# Editing a minibinder against a gamma-glutamylcyclotransferase

The target is a glutathione-specific gamma-glutamylcyclotransferase from Alphaproteobacteria: MRNNTPVQGKQLSKEDFLTGRHDEMIVESGLEKLMKRTPVEVRMARRDEMVCEAPAGDMVWVFGYGSLIWNPAFDYDEMRTGTLHGYHRQFCFWSKIGRGTPENPGMMLALDRGGSCKGVVLGVERERAQEELTSVFMRELTGETYHAKWGKVRTDKGTVDAITFVANHDAEQYVGRRPPEEIARYIARGCGHLGPCTDYLFNTTQHLEELGLNDPMMRRLCDLVELELS

The starting design is a minibinder of 78 residues: MTLTEEEIDELLFDIVAGLENDDKPDAFADLVVASLDQAGGGDDLVLTEADRDALEAFIREHLSPEDAEAIIAKYLDQ

Here is the predicted structure of the unmutated complex.
Amino acid sequence: MRNNTPVQGKQLSKEDFLTGRHDEMIVESGLEKLMKRTPVEVRMARRDEMVCEAPAGDMVWVFGYGSLIWNPAFDYDEMRTGTLHGYHRQFCFWSKIGRGTPENPGMMLALDRGGSCKGVVLGVERERAQEELTSVFMRELTGETYHAKWGKVRTDKGTVDAITFVANHDAEQYVGRRPPEEIARYIARGCGHLGPCTDYLFNTTQHLEELGLNDPMMRRLCDLVELELS
Amino acid sequence: MTLTEEEIDELLFDIVAGLENDDKPDAFADLVVASLDQAGGGDDLVLTEADRDALEAFIREHLSPEDAEAIIAKYLDQ
Repeated sequence: MRNNTPVQGKQLSKEDFLTGRHDEMIVESGLEKLMKRTPVEVRMARRDEMVCEAPAGDMVWVFGYGSLIWNPAFDYDEMRTGTLHGYHRQFCFWSKIGRGTPENPGMMLALDRGGSCKGVVLGVERERAQEELTSVFMRELTGETYHAKWGKVRTDKGTVDAITFVANHDAEQYVGRRPPEEIARYIARGCGHLGPCTDYLFNTTQHLEELGLNDPMMRRLCDLVELELS
Repeated sequence: MTLTEEEIDELLFDIVAGLENDDKPDAFADLVVASLDQAGGGDDLVLTEADRDALEAFIREHLSPEDAEAIIAKYLDQ
């Protein structure tokens, strides 16, 4: 059990995203000026475009590399493990809302350019995809942190094209690659309405390891955070 | 020739280091995926001579001559 006692945040549900509860929490925090929210209709237009563009096949796939692995907040029909080439998992964004505050920011994961990333693809039957992926697009495109694009993910059952959310380098909170010790200090201290940033790191790392998708940098960060907390 | 999974990861990181265009990493990753799929789904990249030549040509097209030569020497010249 990780020693993270100050605040245990609640996981946001599918319903929380569908009803706009996540957006409301940002407004209620008084911090909405720190994160310019993308209008809901713009998020939904991007969902519609991508579902319309989806390659032929029974499934529409979403790539999960972070919290989607342990809290997808949508009902998928199939999951596979796989590798996305050309992007790597990195704490390259401040989290000043959600997993931190402006005074004690945490950090957020994104897919940044270079390398490869082991994760999951979550498939939704095509007939359900537009409605079911509402929560994912509401969640991932709330602000300007990510761009939605197609990524090719190699799985043991073949390569799939997956909806993939990658780092927007133009976003204000993008900070690029930082030394692991610095990342660990921010993660150890960050806590916001979604709970401690340590839960984010530990849950993601634990689930990756349970799936056989070990990420040495994530494990190193866990170790460094434990030192910060000891 | 064969590149291990770790060498593929390093190659993809080295290629995109310093690039200003987000589209180039995707195109290069697609070439790697196509080669891996041809090899039957293993994690190692087994390159035919034609695949190596195609990869080298792509590297030379999109990177500076200095960066391209360094990457080719490190990964493609045994």

The site lies mostly on the target's strands. His85, Tyr87 and His88 offer rings to lean against, Gly114 and Gly115 leave backbone accessible, and Arg113, Lys118, Lys149, Lys152 and Arg154 supply positive charge. The binder meets this surface with its first two helices and the adjoining loops.

Every structure and binding outcome here comes from prediction rather than measurement. Each round edits the best design so far and is judged against it.

## The two contact helices and their surroundings

Is the variant with D9P and D30V predicted to be the better binder? No, it is predicted to be far worse. The binder's Asp9, in helix 1, rests on target Gly115 and hydrogen bonds to the Ser116 backbone, while its Asp30, in helix 2, lies against target Lys152. The variant cannot be placed reliably on the target. Proline lacks the backbone hydrogen that helps hold a helix together, making it a plausible culprit, but the two edits are not separated. Both are dropped.

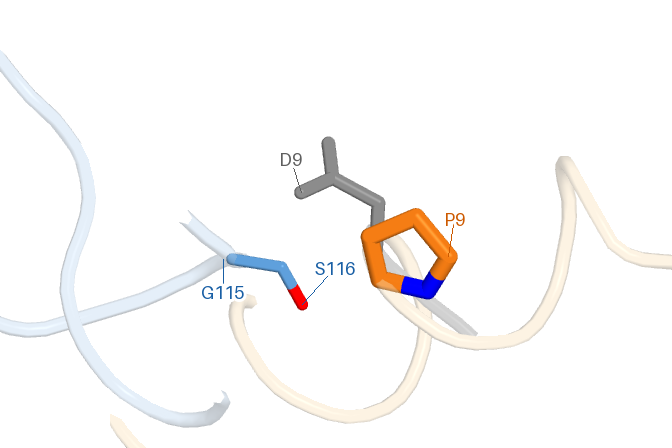
D9P beside target Gly115 and Ser116, with the variant laid onto the earlier pose, the old side chain gray, the new one orange and the target's residues blue. Throughout, dashed lines are the polar contacts of just the one model drawn; the text goes by what most predictions agree on, which may be fewer bonds.

How does V32L alter the way the binder recognises the target? Predicted recognition improves greatly. Val32, in the binder's helix 2, has no lasting contact with the target, whereas the longer leucine just grazes target His85. So light a touch hardly explains so large a gain. Leucine generally suits helices better than valine does, so it may also steady the binding face. V32L is carried forward.

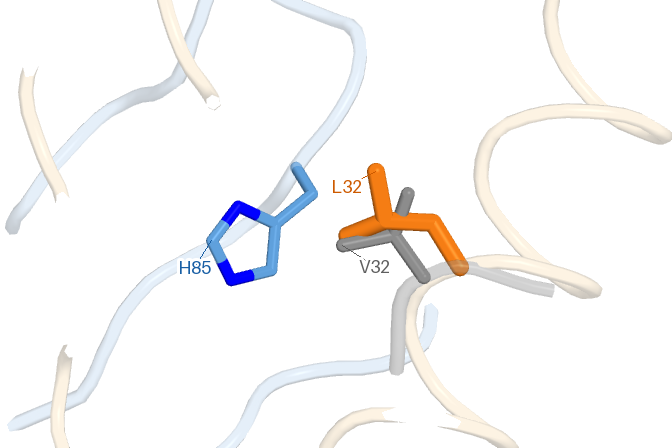
V32L next to the target's His85.

If we make F13A and E61K, do we lose affinity? Yes, predicted affinity falls sharply. In helix 1, the binder's Phe13 covers target His88, Gly114 and Gly115, while Glu61, in its third helix, has no regular partner on the target. No dependable complex emerges after the edits. Trimming a broad ring to a methyl group probably leaves the glycine patch uncovered, although the charge reversal could contribute.

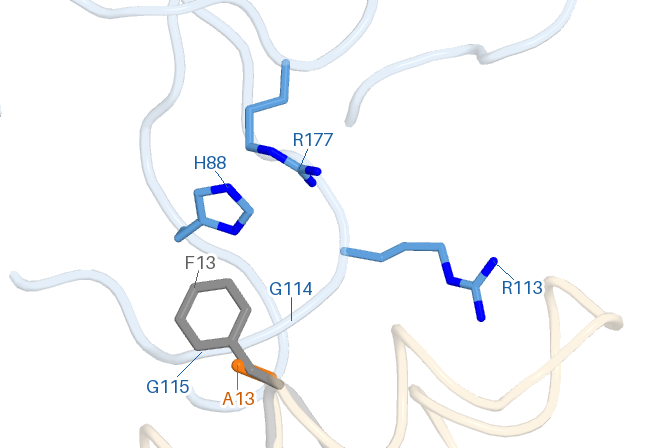
F13A among target His88, Arg113, Gly114, Gly115 and Arg177.

What do V16N, N21K and G42S do to the interaction? They are predicted to loosen it. Beforehand, the binder's Val16, in helix 1, touches target Arg113 and Gly114. In the binder's loops, Gly42 hydrogen bonds through its backbone to target Arg154, and Asn21 makes no consistent contact. The variant sits differently, with none of the new residues holding on to the target. The shift cannot be pinned on any one edit.

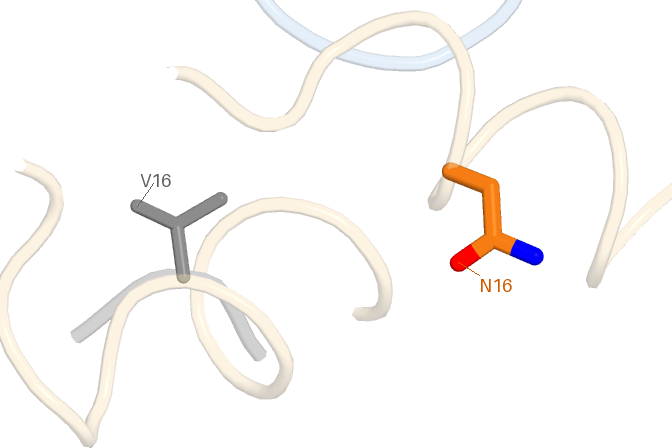
V16N with the old binder laid onto the new pose and no target residue near enough to draw.

Is complex formation favoured or disfavoured by F13M? It is strongly disfavoured in the prediction. Methionine reaches the same target residues as the ring it replaces: His88, Gly114 and Gly115. Elsewhere, binder Ala29 meets target His85, while binder Leu12 and Asp26 stop resting against target Gly86 and Tyr87, respectively. These modest adjustments do not explain the size of the drop. The best design so far still carries only V32L.

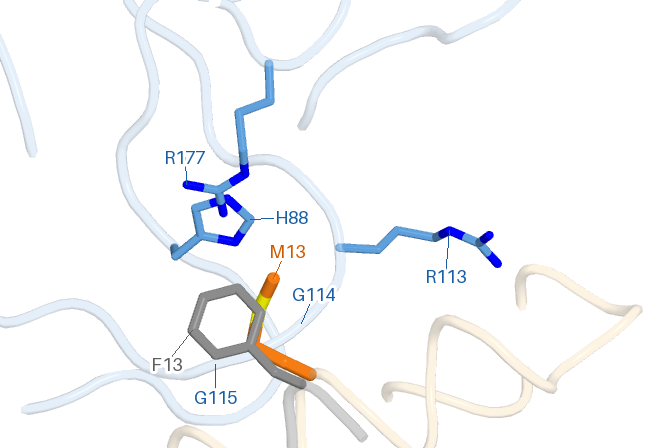
F13M with target His88, Arg113, Gly114, Gly115 and Arg177 around it.

Is the variant with F13L and V33W predicted to bind better? No, it comes out far worse. The binder gives up both the Phe13 ring over the glycine patch and Val33, which nestles from helix 2 against target His85, Lys152 and Arg154. No trustworthy binding arrangement is found. Tryptophan may be too bulky for valine's place, but leucine may also fit its own spot poorly.

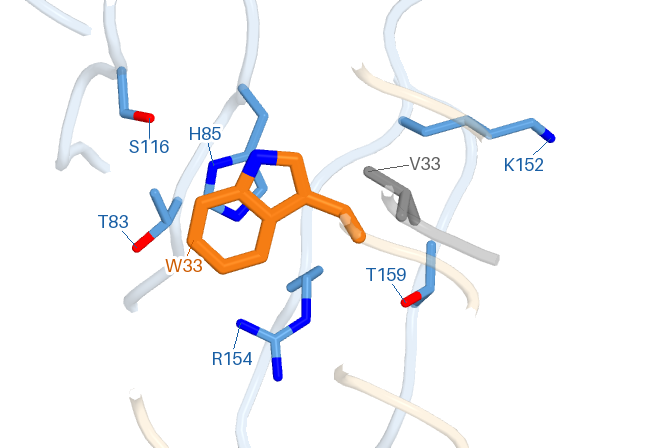
V33W laid onto the earlier pose, near target residues including His85, Lys152, Arg154 and Thr159.

How do D9Q, D26V and V33Q change recognition of the target? Modelled recognition worsens greatly. In the best design so far, binder Asp9 hydrogen bonds to target Ser116. Binder Asp26, in helix 2, lies against target Tyr87, hydrogen bonds to it and forms a salt bridge with Lys149. The edits remove both acids and make the compact Val33 longer and polar, leaving the binder's placement uncertain. Lost charge pairing and a poorer fit beside target His85 are both reasonable suspects.

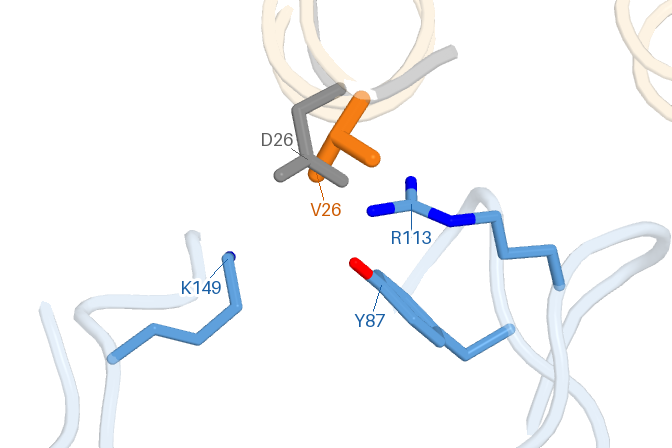
D26V overlaid on the earlier pose, with target Tyr87, Arg113 and Lys149.

If we make V16N alone, do we lose affinity? No, predicted affinity is about the same. Asparagine preserves valine's contacts with target Arg113 and Gly114 and adds a hydrogen bond to Arg113, while binder Ala29 settles against target His85. A small polar group seems acceptable beside the arginine, and V16N by itself does not reproduce the earlier setback with N21K and G42S. With no clear gain, the best design so far stands.

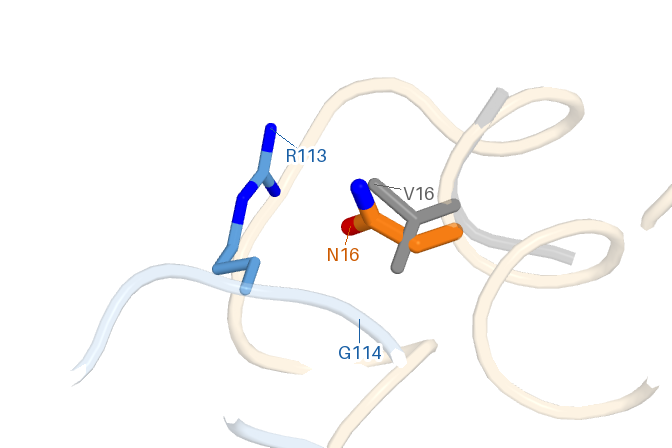
V16N beside target Arg113 and Gly114.

What happens to the interaction with L12I, D26H and L36F? It is predicted to loosen considerably. The binder's Ile12, in helix 1, retains leucine's contacts with target His85, Gly86 and Gly115 and adds Gly114. Its Phe36, in helix 2, still meets target His85 and Arg154. Its His26, however, leaves target Tyr87 and Lys149 to lie against Trp150 and Gly151, hydrogen bonding to the Trp150 backbone.

Binder Val33 also parts from target His85. New contacts appear, including a salt bridge from binder Asp23 to target Lys149, but apparently do not compensate. Losing Asp26 is a tempting explanation, though three simultaneous edits leave it unproven.

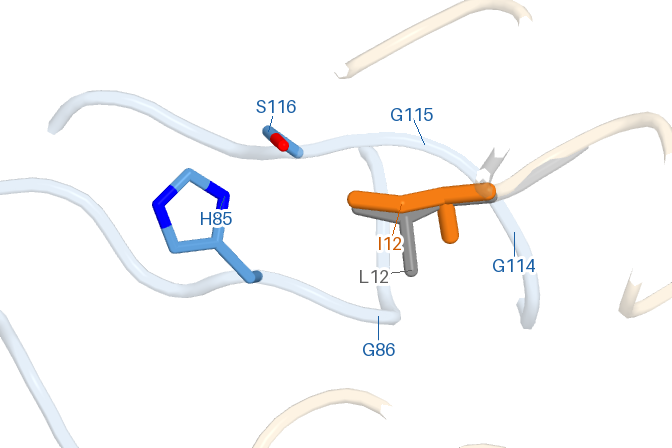
L12I among target His85, Gly86, Gly114, Gly115 and Ser116.

## Acidic side chains along the helices

Does E6S favour or disfavour complex formation? Neither, as predicted formation is essentially unaffected. Position 6 is in the binder's first helix, but neither glutamate nor serine engages the target from there, so this charge seems dispensable. Binder Asp26 stops leaning on target Tyr87 at no evident cost. The edit is not kept.

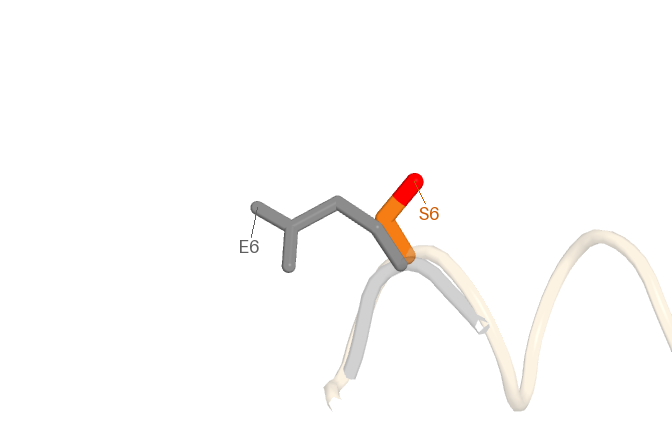
E6S, with no target residue close enough to show.

Is the variant with D9K and D37Q expected to be the better binder? No, it is predicted to be much worse. The binder's Asp9 and Asp37, one on each contact helix, hydrogen bond to target Ser116 and Thr159, respectively. Their replacements find no stable partners, and the binder adopts another position. Removing two acids and adding a lysine plausibly works against such a positive site, beyond the cost of the hydrogen bonds.

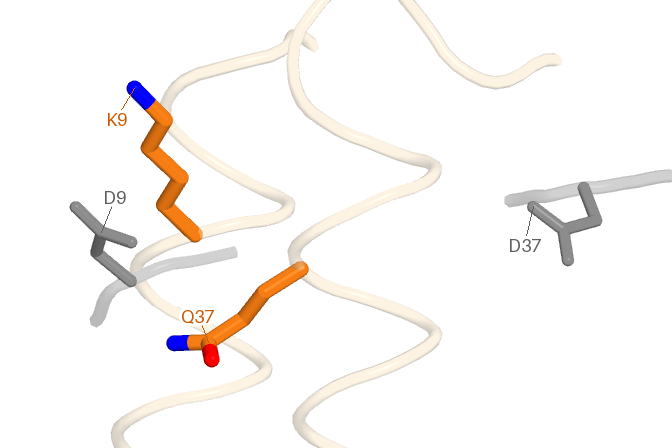
D9K and D37Q with the old binder laid onto the new pose and no target residue in drawing range.

## The face over the histidines and glycines

How do F13Y, L32F and V33A affect recognition? It becomes far worse in the prediction. On the binder, tyrosine adds a hydroxyl to the ring covering target His88 and the glycines, phenylalanine enlarges the residue skimming target His85, and alanine shrinks the one fitted against target His85, Lys152 and Arg154. No convincing bound structure results. The face may have lost its matching shape, but the individual effects are unknown.

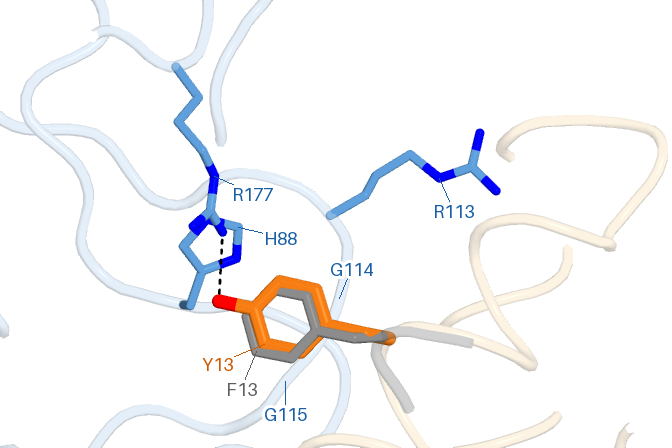
F13Y near target His88, Arg113, Gly114, Gly115 and Arg177.

If we make F13M and S35M together, do we lose affinity? No, we gain predicted affinity. Binder Met13 again covers target His88, Gly114 and Gly115, with the same adjustments at binder Leu12, Asp26 and Ala29 as before. Position 35, in helix 2, has no persistent target contact as either serine or methionine.

Yet F13M alone fares far worse, so S35M makes the difference when Met13 is present. The contacts do not reveal why, although methionine may stabilise the helix or the binder's own packing. Both edits join V32L in the best design so far.

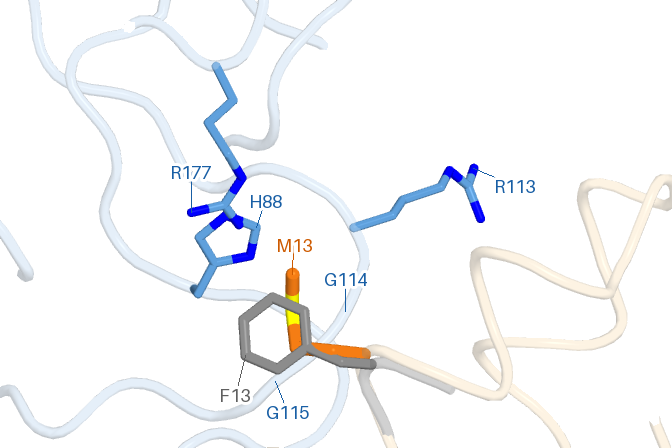
F13M facing target His88, Arg113, Gly114, Gly115 and Arg177.

What do M1R, V16N and D51N do to the interaction? They tighten it, according to the prediction. Binder Asn16 keeps valine's contacts with target Arg113 and Gly114 and hydrogen bonds to the Arg113 backbone. Positions 1 and 51, at the binder's tip and in helix 3, have no settled target contact before or after.

Elsewhere, binder Asp43 gains a salt bridge with target Arg154, and binder Asp9 comes to rest on target Gly115 while moving its hydrogen bond to the Ser116 backbone. These contacts may help, but V16N alone is neutral in an earlier design, so the credit belongs to the set. All three edits are carried forward.

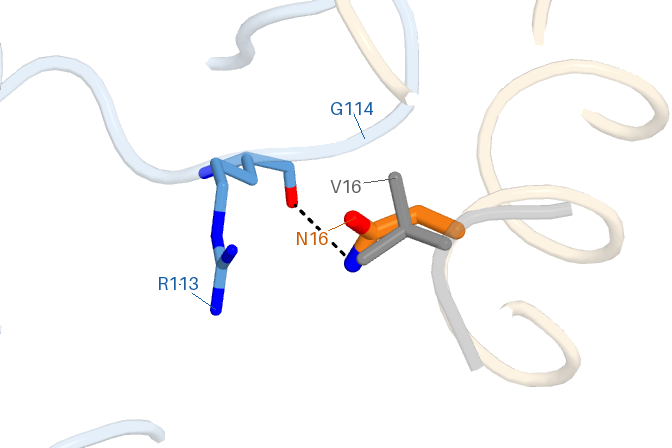
V16N alongside the target's Arg113 and Gly114.

## Helix 2, the following loop and the outer surface

Is complex formation favoured by A39Q, G42S and K74R? It is predicted to be largely unaffected. Binder positions 39 and 74, in helices 2 and 4, do not engage the target in either form. Ser42 makes the same hydrogen bond to target Arg154 as glycine does, presumably because the bond uses the binder's backbone. None of the edits is adopted.

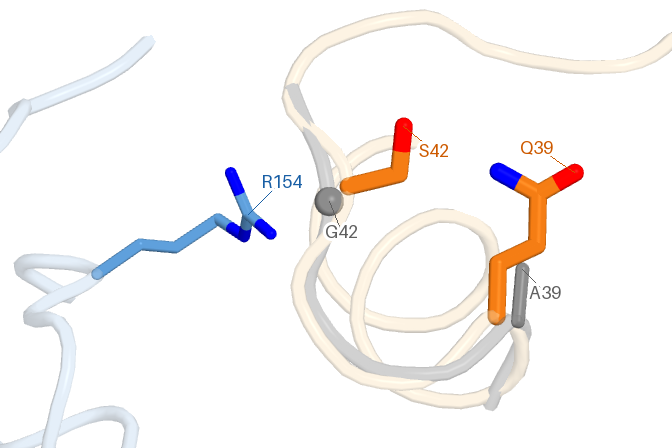
G42S and A39Q with target Arg154.

Is the variant with A27E, E69D and Y75F predicted to bind better? No, it is predicted to be comparable. Position 27 lies in the binder's helix 2 and the others in helix 4, all without sustained target contact before or after. An extra acid with no partner appears to offer little, even near a positive site. The best design so far is unchanged.

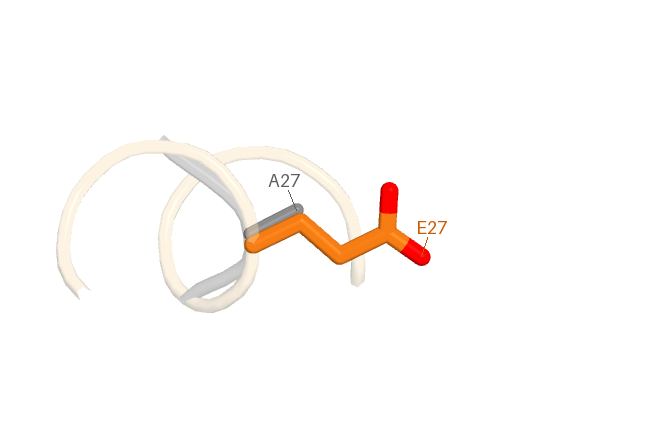
A27E, with no target residue near enough to appear.

How does L36A alter recognition of the target? Predicted recognition worsens. The binder's Leu36 spans target His85 and Arg154, while alanine reaches only Arg154. That arginine also loses its salt bridges with binder Asp37 and Asp43 and its hydrogen bond to the backbone of binder Gly41. A new contact between binder Val33 and target Thr159 does not make up for this. Leucine's bulk probably helps hold the arginine and its polar partners together, and Leu36 stays.

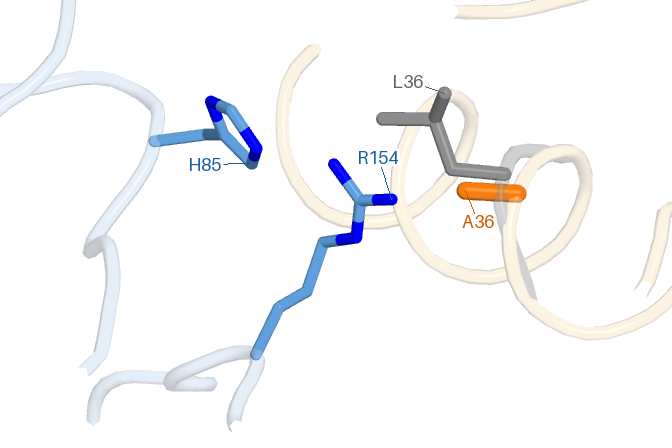
L36A beside target His85 and Arg154.

If we make G42S alone, do we lose affinity? No, computed affinity holds about level. The binder's loop keeps its backbone hydrogen bond to target Arg154, suggesting that it does not need glycine's special flexibility here. Serine offers no clear advantage and is not kept.

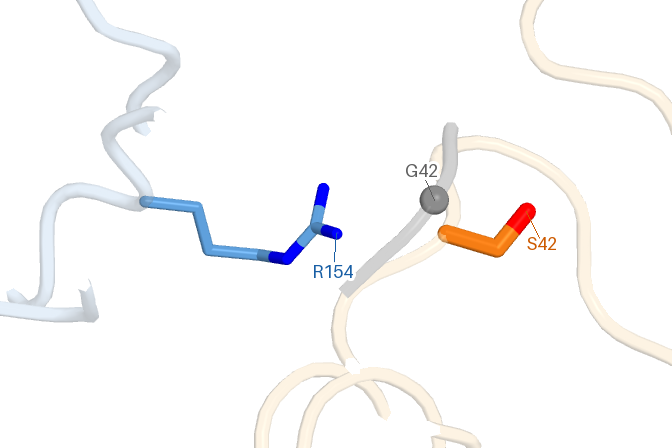
G42S next to target Arg154.

## The whole interface

The overall best design carries M1R, F13M, V16N, V32L, S35M and D51N: RTLTEEEIDELLMDINAGLENDDKPDAFADLLVAMLDQAGGGDDLVLTEANRDALEAFIREHLSPEDAEAIIAKYLDQ

Its interface is modelled with confidence, and it is predicted to bind far better than the starting design.

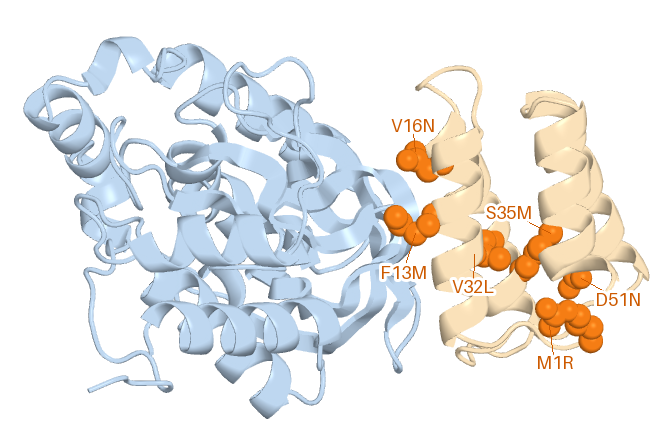
The whole final complex, with the target pale blue, the binder pale orange and side chains that differ from the start as orange spheres.

The predictions favour a binder with a closely fitted nonpolar centre. Its Leu12, Ala29, Val33 and Leu36 gather around target His85, with leucine preferred over alanine at 36 and strongly preferred over valine at nearby 32. Binder position 13 covers target His88, Gly114 and Gly115 best with a large nonpolar side chain: phenylalanine, or methionine when Met35 accompanies it.

Around that centre, they favour acids with specific partners. Binder Glu5 pairs with target Lys118, and likewise Asp9 with Ser116, Asp22 with Arg113, Asp26 with Tyr87 and Lys149, Asp37 with Arg154 and Thr159, and Asp43 with Arg154. Binder position 16 accepts valine or asparagine, and position 42 glycine or serine.

The changes to avoid are shrinking Leu36 to alanine and introducing Met13 on its own. On the less direct evidence of combined edits, the predictions also discourage proline in helix 1, replacing the acids at 9, 26 and 37, and trading the compact Val33 for something much larger, smaller or polar.